The target is acyl-coenzyme A thioesterase THEM4 from Bacteroidota.

Target sequence: MKKKIINPFNNLDNPCFGCSVRNDAGLKMEFWDNGEGLVTEWAPRPEFQGYVGVLHGGIQATLLDEIASWTVYVKAGTAGVTSSMEVRYLRPVYLSRGPLHIVSRLDKREEKLAVIHTGLYDARQQLCTEARVQYFLFPEHIAREKYFYPGKKAFYGKDLT

Starting minibinder sequence: GEYRFPEGTIVRIDATFPPGYDPKSDDFTGVTFKIEFENVSPESIPFVKRKAFLLLALEYGLR

Folding the sequences together gives this model.
């Protein structure tokens, strides 16, 4: 059973490339919590191709980093900045093989550090790209004061218990 | 390579290629990229803005 993650930043005047519905050029990602991590489905668009018929590798990495940052929000309970990212390109991501299925899990959580594992699957359920993303974590009070972090509960509807 | 940004953020990108990789290939199958971020100023740069720098750095390293 998965729960829809609410984007609490939609009321901010901040056209986030990865997740804002207000950015017409953006990725417009939405996320669900499946208990173990986050999952999302994303349809490749022609303006994001790299070479012929293939989703640009930079866009693939951005998708994986975005789901990882949201995993920090809702599983680590704060905000952070990416300190390192290791991306492995295992199979081409063809534009014709969408929608993509992107998953994450929180692998390690320490006071100032989170490690998120992410994977990107095509419509044939083949793992095409994976990443390990390391975050430097802010203390929650800093995230709230300086980075618009609204607290973990703001990302869930009233059905969260 | 190393990429410097106006606000002082440095992004380092290293690639590991599989044995026998053809440098003329358009196929990155088997390639691993490690990306490191230095001089990220968490107090002065909004989280969203740092994502934009990540995208820029990856575009220089991925074709």
């Amino acid at each position: 059973m998965k729960k829809k993650i609410i984007n609490p930043f939609n009321n901010l005047d901040n056209p986030c490339f990865g997740c804002s519905v207000r950015n017409d050029a953006g990725l417009k990602m939405e996320f669900w919590d499946n208990g173990e991590g986050l999952v999302t489905e994303w349809a490749p668009r022609p303006e994001f191709q790299g070479y012929v018929g293939v989703l640009h590798g930079g866009i693939q990495a951005t998708l994986l980093d975005e789901i990882a940052s949201w995993t920090v929000y809702v599983k680590a309970g704060t905000a952070g900045v990416t300190s390192s990212m290791e991306v492995r390109y295992l199979r081409p991501v063809y534009l014709s093989r969408g929608p993509l299925h992107i998953v994450s899990r929180l692998d390690k959580r320490e006071e100032k550090l989170a490690v998120i594992h992410t994977g990107l699957y095509d419509a044939r359920q083949q793992l095409c790209t994976e990443a390990r993303v390391q975050y430097f974590l802010f203390p929650e009070h800093i995230a709230r004061e300086k980075y618009f972090y609204p607290g973990k509960k703001a990302f869930y509807g009233k059905d969260l218990t | 390579g190393e990429y410097r940004f106006p606000e002082g953020t440095i992004v380092r990108i290293d690639a590991t290629f599989p044995p026998g990789y053809d440098p003329k290939s358009d196929d990155f199958t088997g390639v691993t990229f490690k990306i490191e971020f230095e001089n990220v100023s968490p107090e002065s740069i909004p989280f969203v803005k740092r994502k934009a720098f990540l995208l820029l750095a990856l575009e220089y390293g991925l074709r």

All structures and binding effects here are model predictions, and experiments might show otherwise.

What does D14S+E43D do to the starting binder, our initial working design?

Prediction: Binding is essentially unchanged. The start has no reliable placement on the target, and neither S14, in the binder's second strand, nor D43, in a loop, finds a lasting contact. Both edits are dropped.

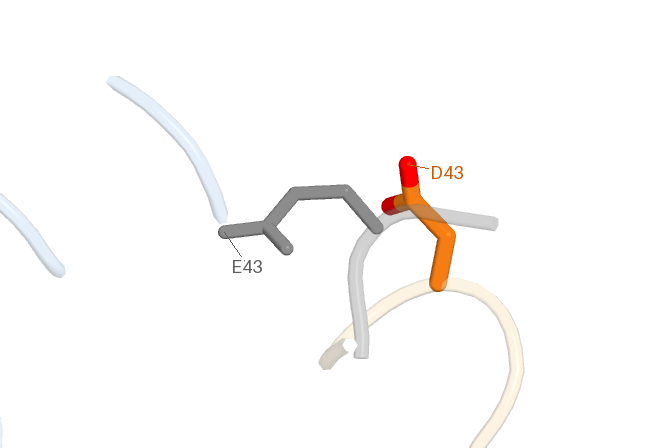
E43D, with no target residue near enough to draw; close-ups show old side chains in gray, new ones in orange and target residues in blue. These views use one predicted model apiece and draw its polar contacts as dashes; the text counts only contacts that most of the models share.

How does E36S+F37N, in the binder's third strand, fare?

Prediction: This mutant is expected to bind more weakly and is set aside. Its placement is also uncertain, so contacts offer no explanation, though asparagine generally suits a strand less well than phenylalanine.

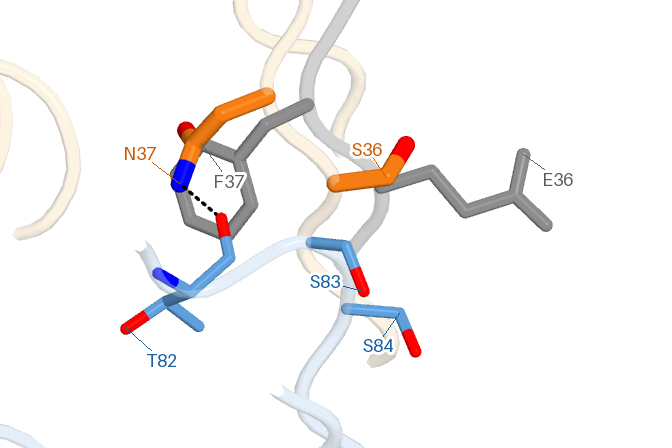
E36S+F37N beside target T82, S83 and S84.

What follows from P42T+L54F?

Prediction: Binding stays about level. Neither freeing the loop from proline nor enlarging a helix side chain yields a dependable pose, and the working design stays.

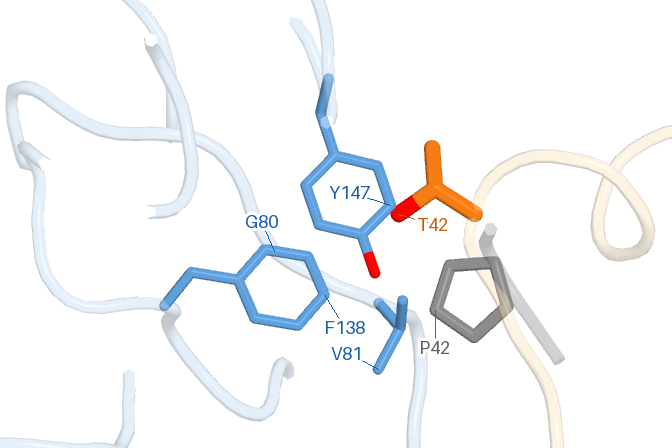
P42T with target G80, V81, F138 and Y147.

What about F47W+K51D, both in the helix?

Prediction: There is no real change in binding. The larger ring and the reversed charge both lack a consistent partner on the target, and neither is kept.

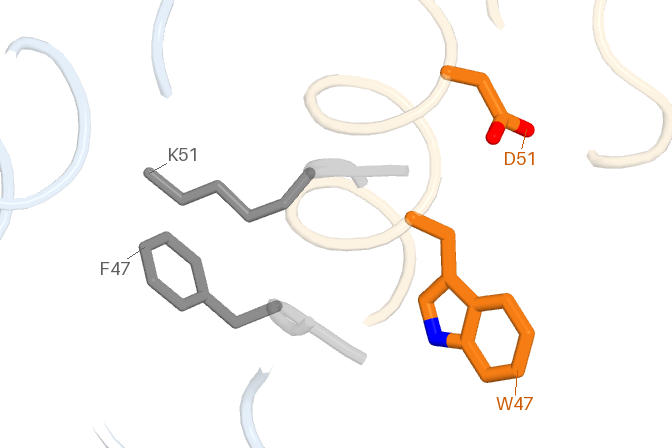
F47W+K51D, with no target residue close enough to show.

How does E43Y+L55F compare?

Prediction: The mutant is expected to bind about as well as the working design. Loop residue Y43 rests against target Y147, while F55 in the helix makes no lasting contact. The aromatic pairing brings no net gain, and the edits are left behind.

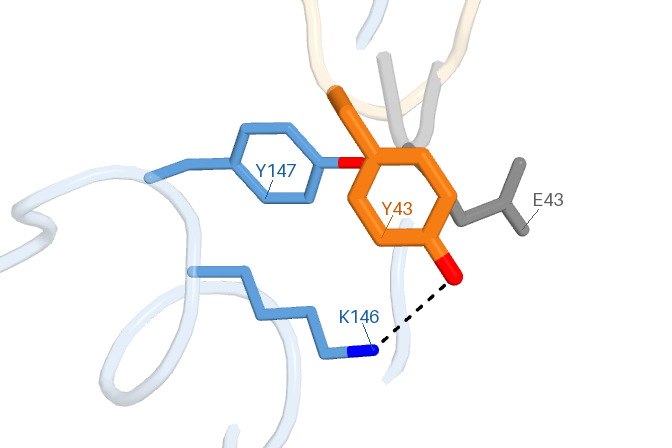
E43Y near target K146 and Y147.

What happens with R63M, at the binder's C-terminus?

Prediction: Binding is unchanged. Swapping the charged side chain for a flexible nonpolar one leaves the placement unresolved, so R63 stays.

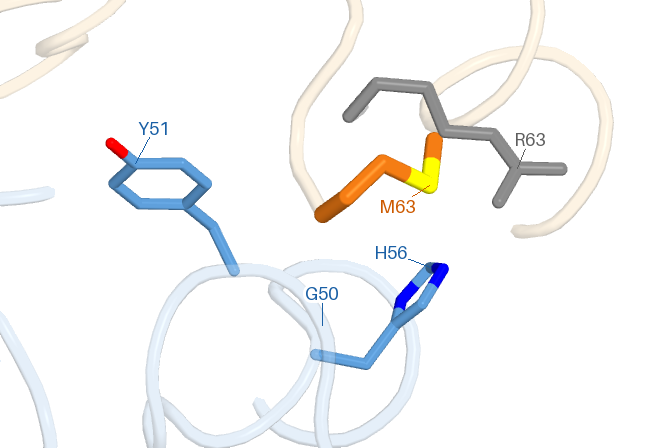
R63M with target G50, Y51 and H56.

Where does F37Y+R50S lead?

Prediction: Binding remains much the same. The strand gains a hydroxyl and the helix loses a positive charge, but no trustworthy interface emerges. Neither edit is retained.

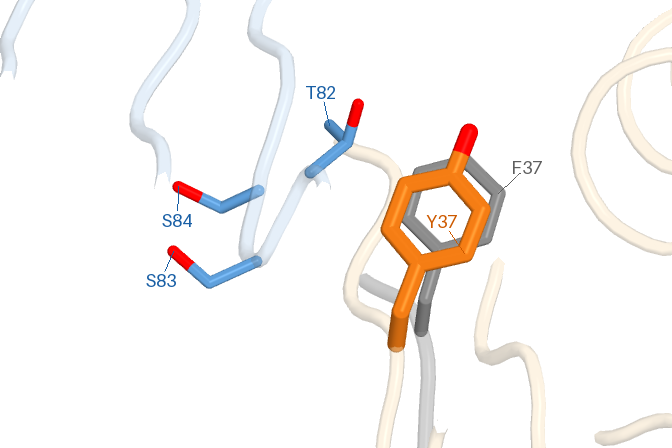
F37Y alongside target T82, S83 and S84.

What is the effect of I35K+L62I?

Prediction: Binding is reduced, and the mutant is discarded. With no reliable pose, the cause is unclear. Lysine replacing a hydrophobic strand residue could unsettle the fold, but the terminal loop changes too.

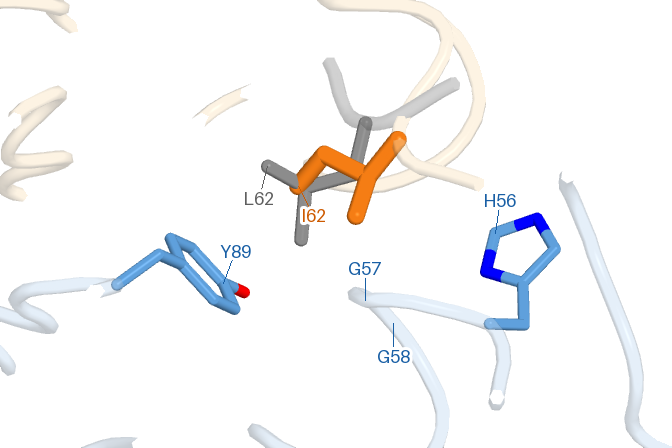
L62I with target H56, G57, G58 and Y89.

How does the binder respond to L58F+L62F?

Prediction: Binding hardly moves. Added aromatic bulk in the helix and terminal loop leaves the docking uncertain, and both leucines stay.

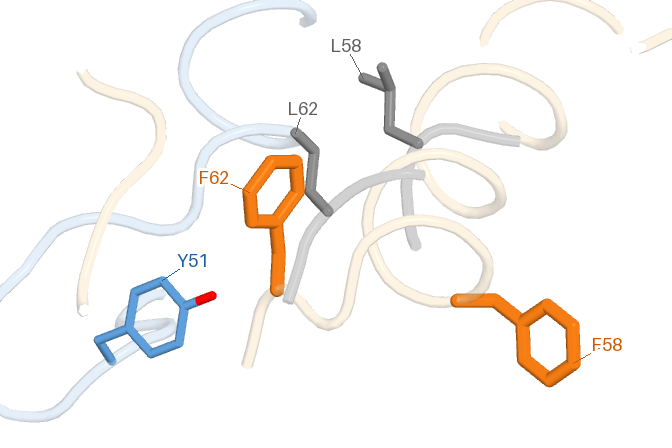
L58F+L62F with target Y51.

And E59Q, late in the helix?

Prediction: The expected binding is unchanged. Removing the negative charge while keeping the shape produces no definite pose, so the starting sequence remains the working design.

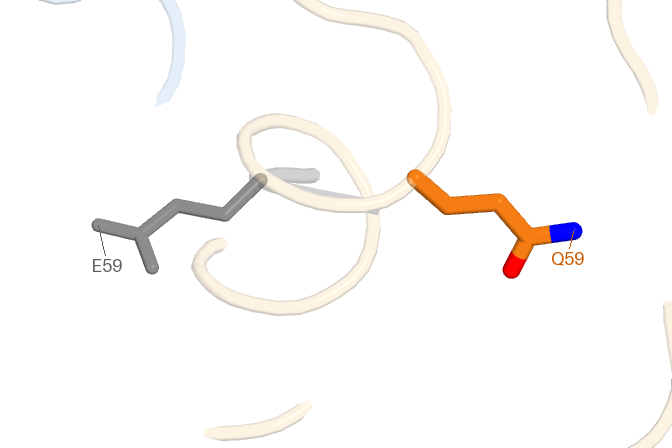
E59Q, with no target residue within drawing range.

What comes of T32I+K34E, in the third strand?

Prediction: The mutant is predicted to bind more tightly and becomes the working design. The binder now has a defined pose, with I32 lying against target E86 and R88. Isoleucine favors strands and can cover the nonpolar stems of those charged side chains, which may explain the gain. E34 sits near the similarly charged target E86, an apparent drawback, but the two edits are never tested separately.

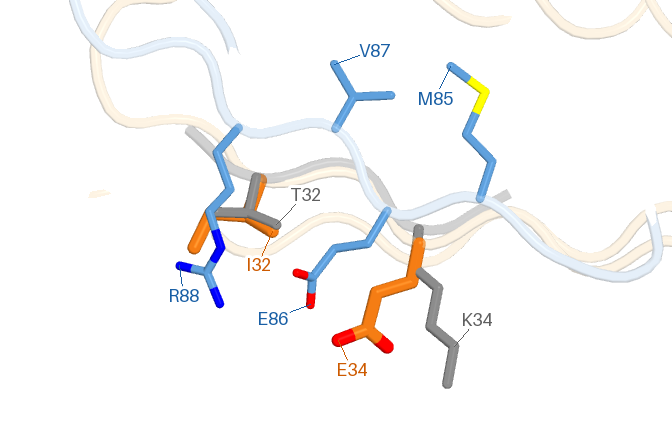
T32I+K34E opposite target M85, E86, V87 and R88.

What does E43K+L56T do on this background?

Prediction: Binding is reduced. In the working design, loop residue E43 only grazes target Y147 and helix residue L56 only grazes target Y89, yet the mutant has no dependable pose. Such faint contacts explain little; threonine's poor fit in helices may contribute. The pair is dropped.

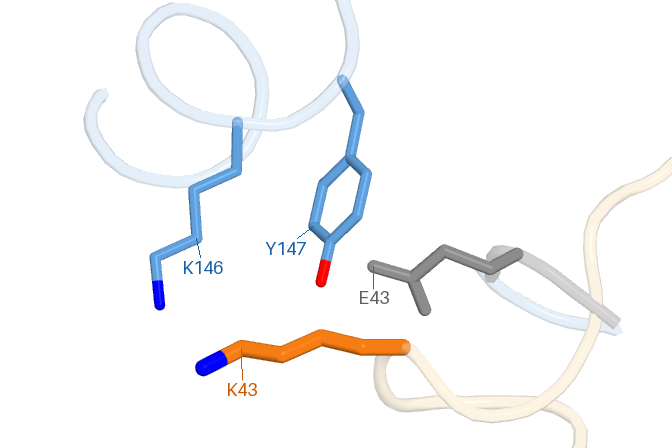
E43K beside target K146 and Y147.

How does G30Y+R63Q turn out?

Prediction: Much weaker binding is expected, and neither edit is kept. Binder G30, at the start of the third strand, forms a backbone hydrogen bond with target Y89, while binder R63 rests on target G50. After the edits, the pose becomes uncertain. A tyrosine may not fit where glycine does, or glutamine may replace arginine poorly.

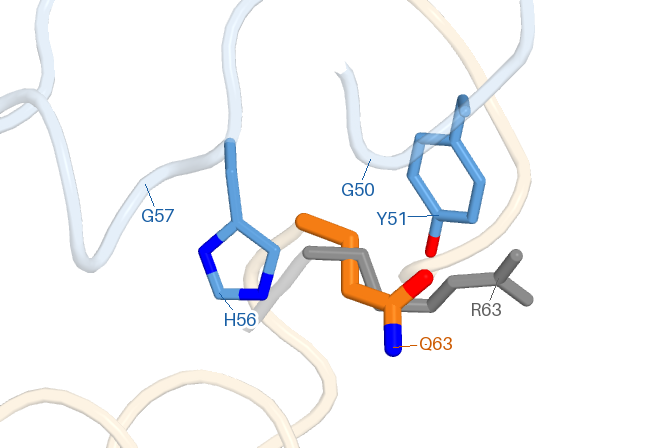
R63Q with target G50, Y51, H56 and G57.

What changes with V40P+I45L?

Prediction: Binding is improved, and both edits join the working design. In the binder's loop, P40 keeps the contact that valine makes with target V81. In the helix, I45 only brushes target T82, whereas L45 packs against both V81 and T82. Leucine's shape may reach this patch better and proline may stiffen the loop, though their shares cannot be separated.

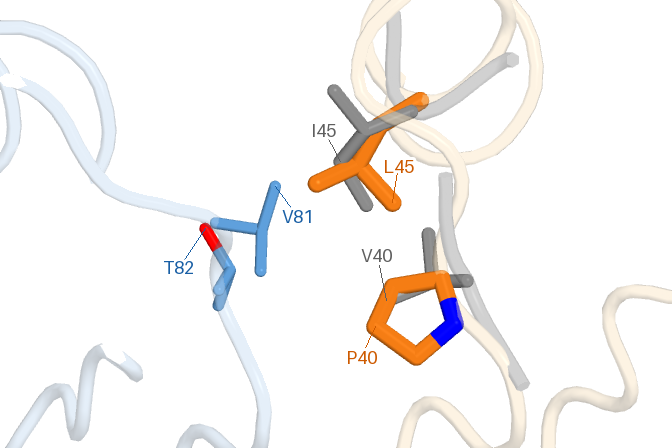
V40P+I45L with target V81 and T82.

What does F37S do by itself?

Prediction: The mutant is predicted to bind far more weakly, so F37 stays. This strand residue lies against target T82 and S83 and makes a backbone hydrogen bond with S83. Serine could offer the same bond, yet the pose is no longer reliable. The ring probably supplies packing that holds the strand in place.

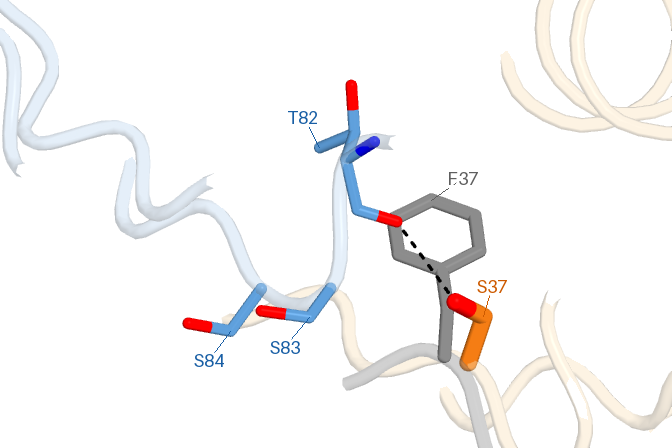
F37S next to target T82, S83 and S84.

And F33I, in the same strand?

Prediction: Binding is greatly improved, and the edit is carried forward. I33 retains the backbone hydrogen bond with target V87 but gives up phenylalanine's packing on target Y89. Contacts appear elsewhere: binder F28 meets target G57, binder T29 meets target L90, and binder R63 forms a backbone hydrogen bond with target Y51. The smaller, strand-favoring side chain plausibly lets the neighboring loops settle onto the target, outweighing the contact it loses.

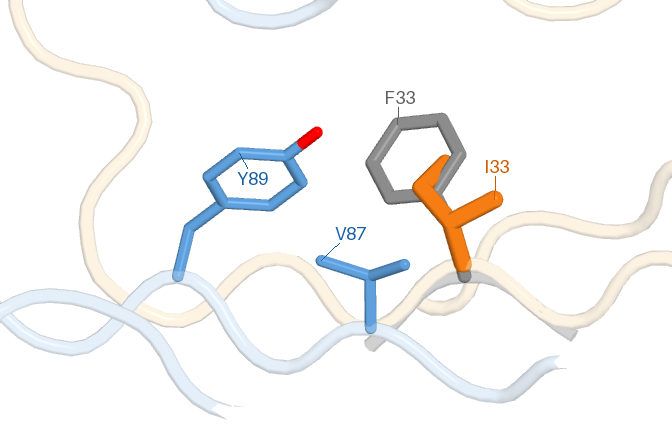
F33I with target V87 and Y89.

What is the result of P23T+F37Y?

Prediction: Binding is sharply reduced, and the working design stands. Loop residue P23 lightly touches target Y51, while T23 has no lasting contact. Y37 keeps the backbone bond to target S83 and the packing on T82, but no longer packs on S83. Binder S25 also loses its hydrogen bond to target Y51, and binder F28 leaves target Y51 and G57. Losing proline may loosen that loop, though the added hydroxyl could share the blame. F37Y with R50S makes little difference earlier, but that background has no settled interface to disturb.

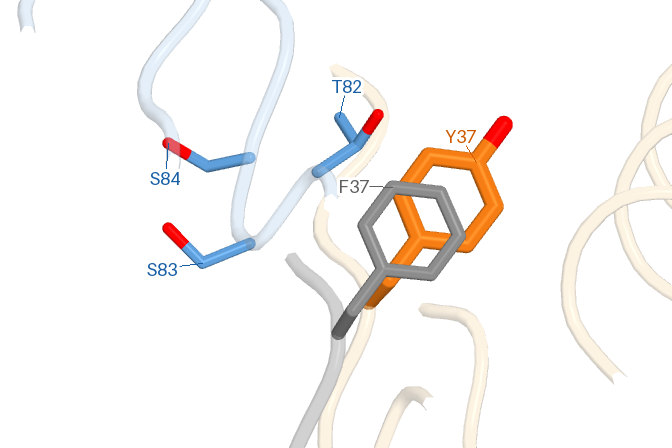
F37Y with target T82, S83 and S84.

How does F37S+R50V perform?

Prediction: Far weaker binding is expected, and the mutant is rejected. The working design has F37 on target T82 and S83 and helix residue R50 on target F17, while the mutant cannot be placed reliably. F37S alone is very costly on an earlier working design, so it could account for this, leaving the effect of R50V unknown.

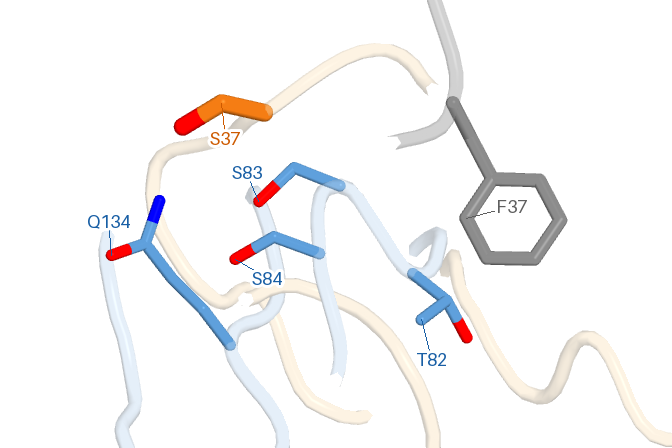
F37S with target T82, S83, S84 and Q134.

What happens with K49L+L56R, both in the helix?

Prediction: Binding falls steeply, and neither edit is adopted. Binder K49 packs against target D65, forms a salt bridge with it and hydrogen-bonds to target T82. Leucine preserves only the packing. Binder L56 skims target A61 and Y89, whereas R56 finds no stable partner. Binder S25, T29 and F53 also lose their contacts with target Y51, L90 and T62, respectively. Leaving D65 without its charged partner is a likely cost, but arginine in a nonpolar position may also disturb the fit.

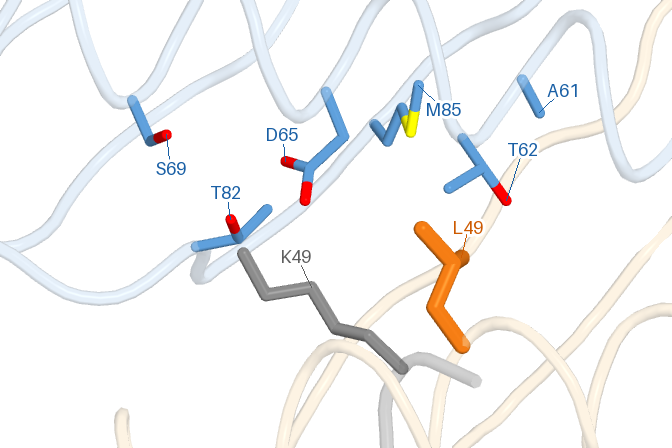
K49L with target A61, T62, D65, S69, T82 and M85.

The best design overall carries T32I+F33I+K34E+V40P+I45L and is predicted to bind far more tightly than the start, with a confidently modelled interface.

Final sequence: GEYRFPEGTIVRIDATFPPGYDPKSDDFTGVIIEIEFENPSPESLPFVKRKAFLLLALEYGLR

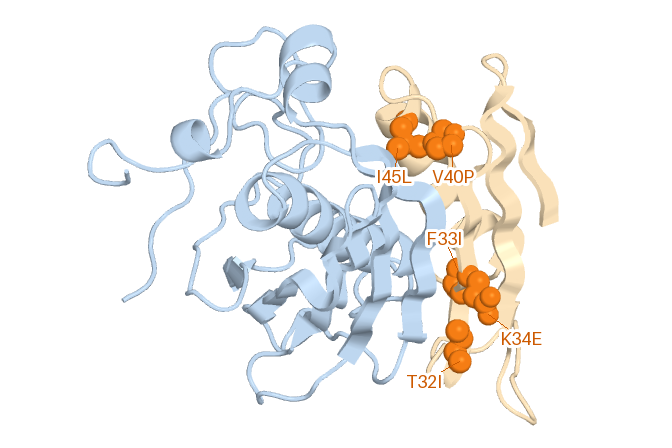
The final complex, with the target in pale blue, the binder in pale orange and the side chains that differ from the start as orange spheres.

Against this target, the predictions favor a binder strand paired with the target's strand, with backbone hydrogen bonds running from binder G30 and V31 to target Y89, I33 to V87, I35 to M85 and F37 to S83. Side-chain size matters along it. Position 33 does much better with compact isoleucine than with phenylalanine, while position 37 does much better with phenylalanine than with serine. Isoleucine at 32, over target E86 and R88, is favored together with E34, whose own value is uncertain.

Beyond the strand, the favored design sets nonpolar P40 and L45 against target V81, with binder P42 reaching target F138 and Y147. Its helix offers a positive K49 to target D65, R50 to target F17, and an aromatic F53 to the surface formed by target G58, A61, T62, D65 and M85. Binder S25, D26, F28, G61 and R63 gather around target Y51, although most of these positions are untested.

The predictions most clearly argue against bulk at binder position 33 and a small polar residue at 37. On the less certain evidence of paired edits, they also favor keeping proline at 23, glycine at 30, lysine at 49, leucine at 56 and arginine at 63.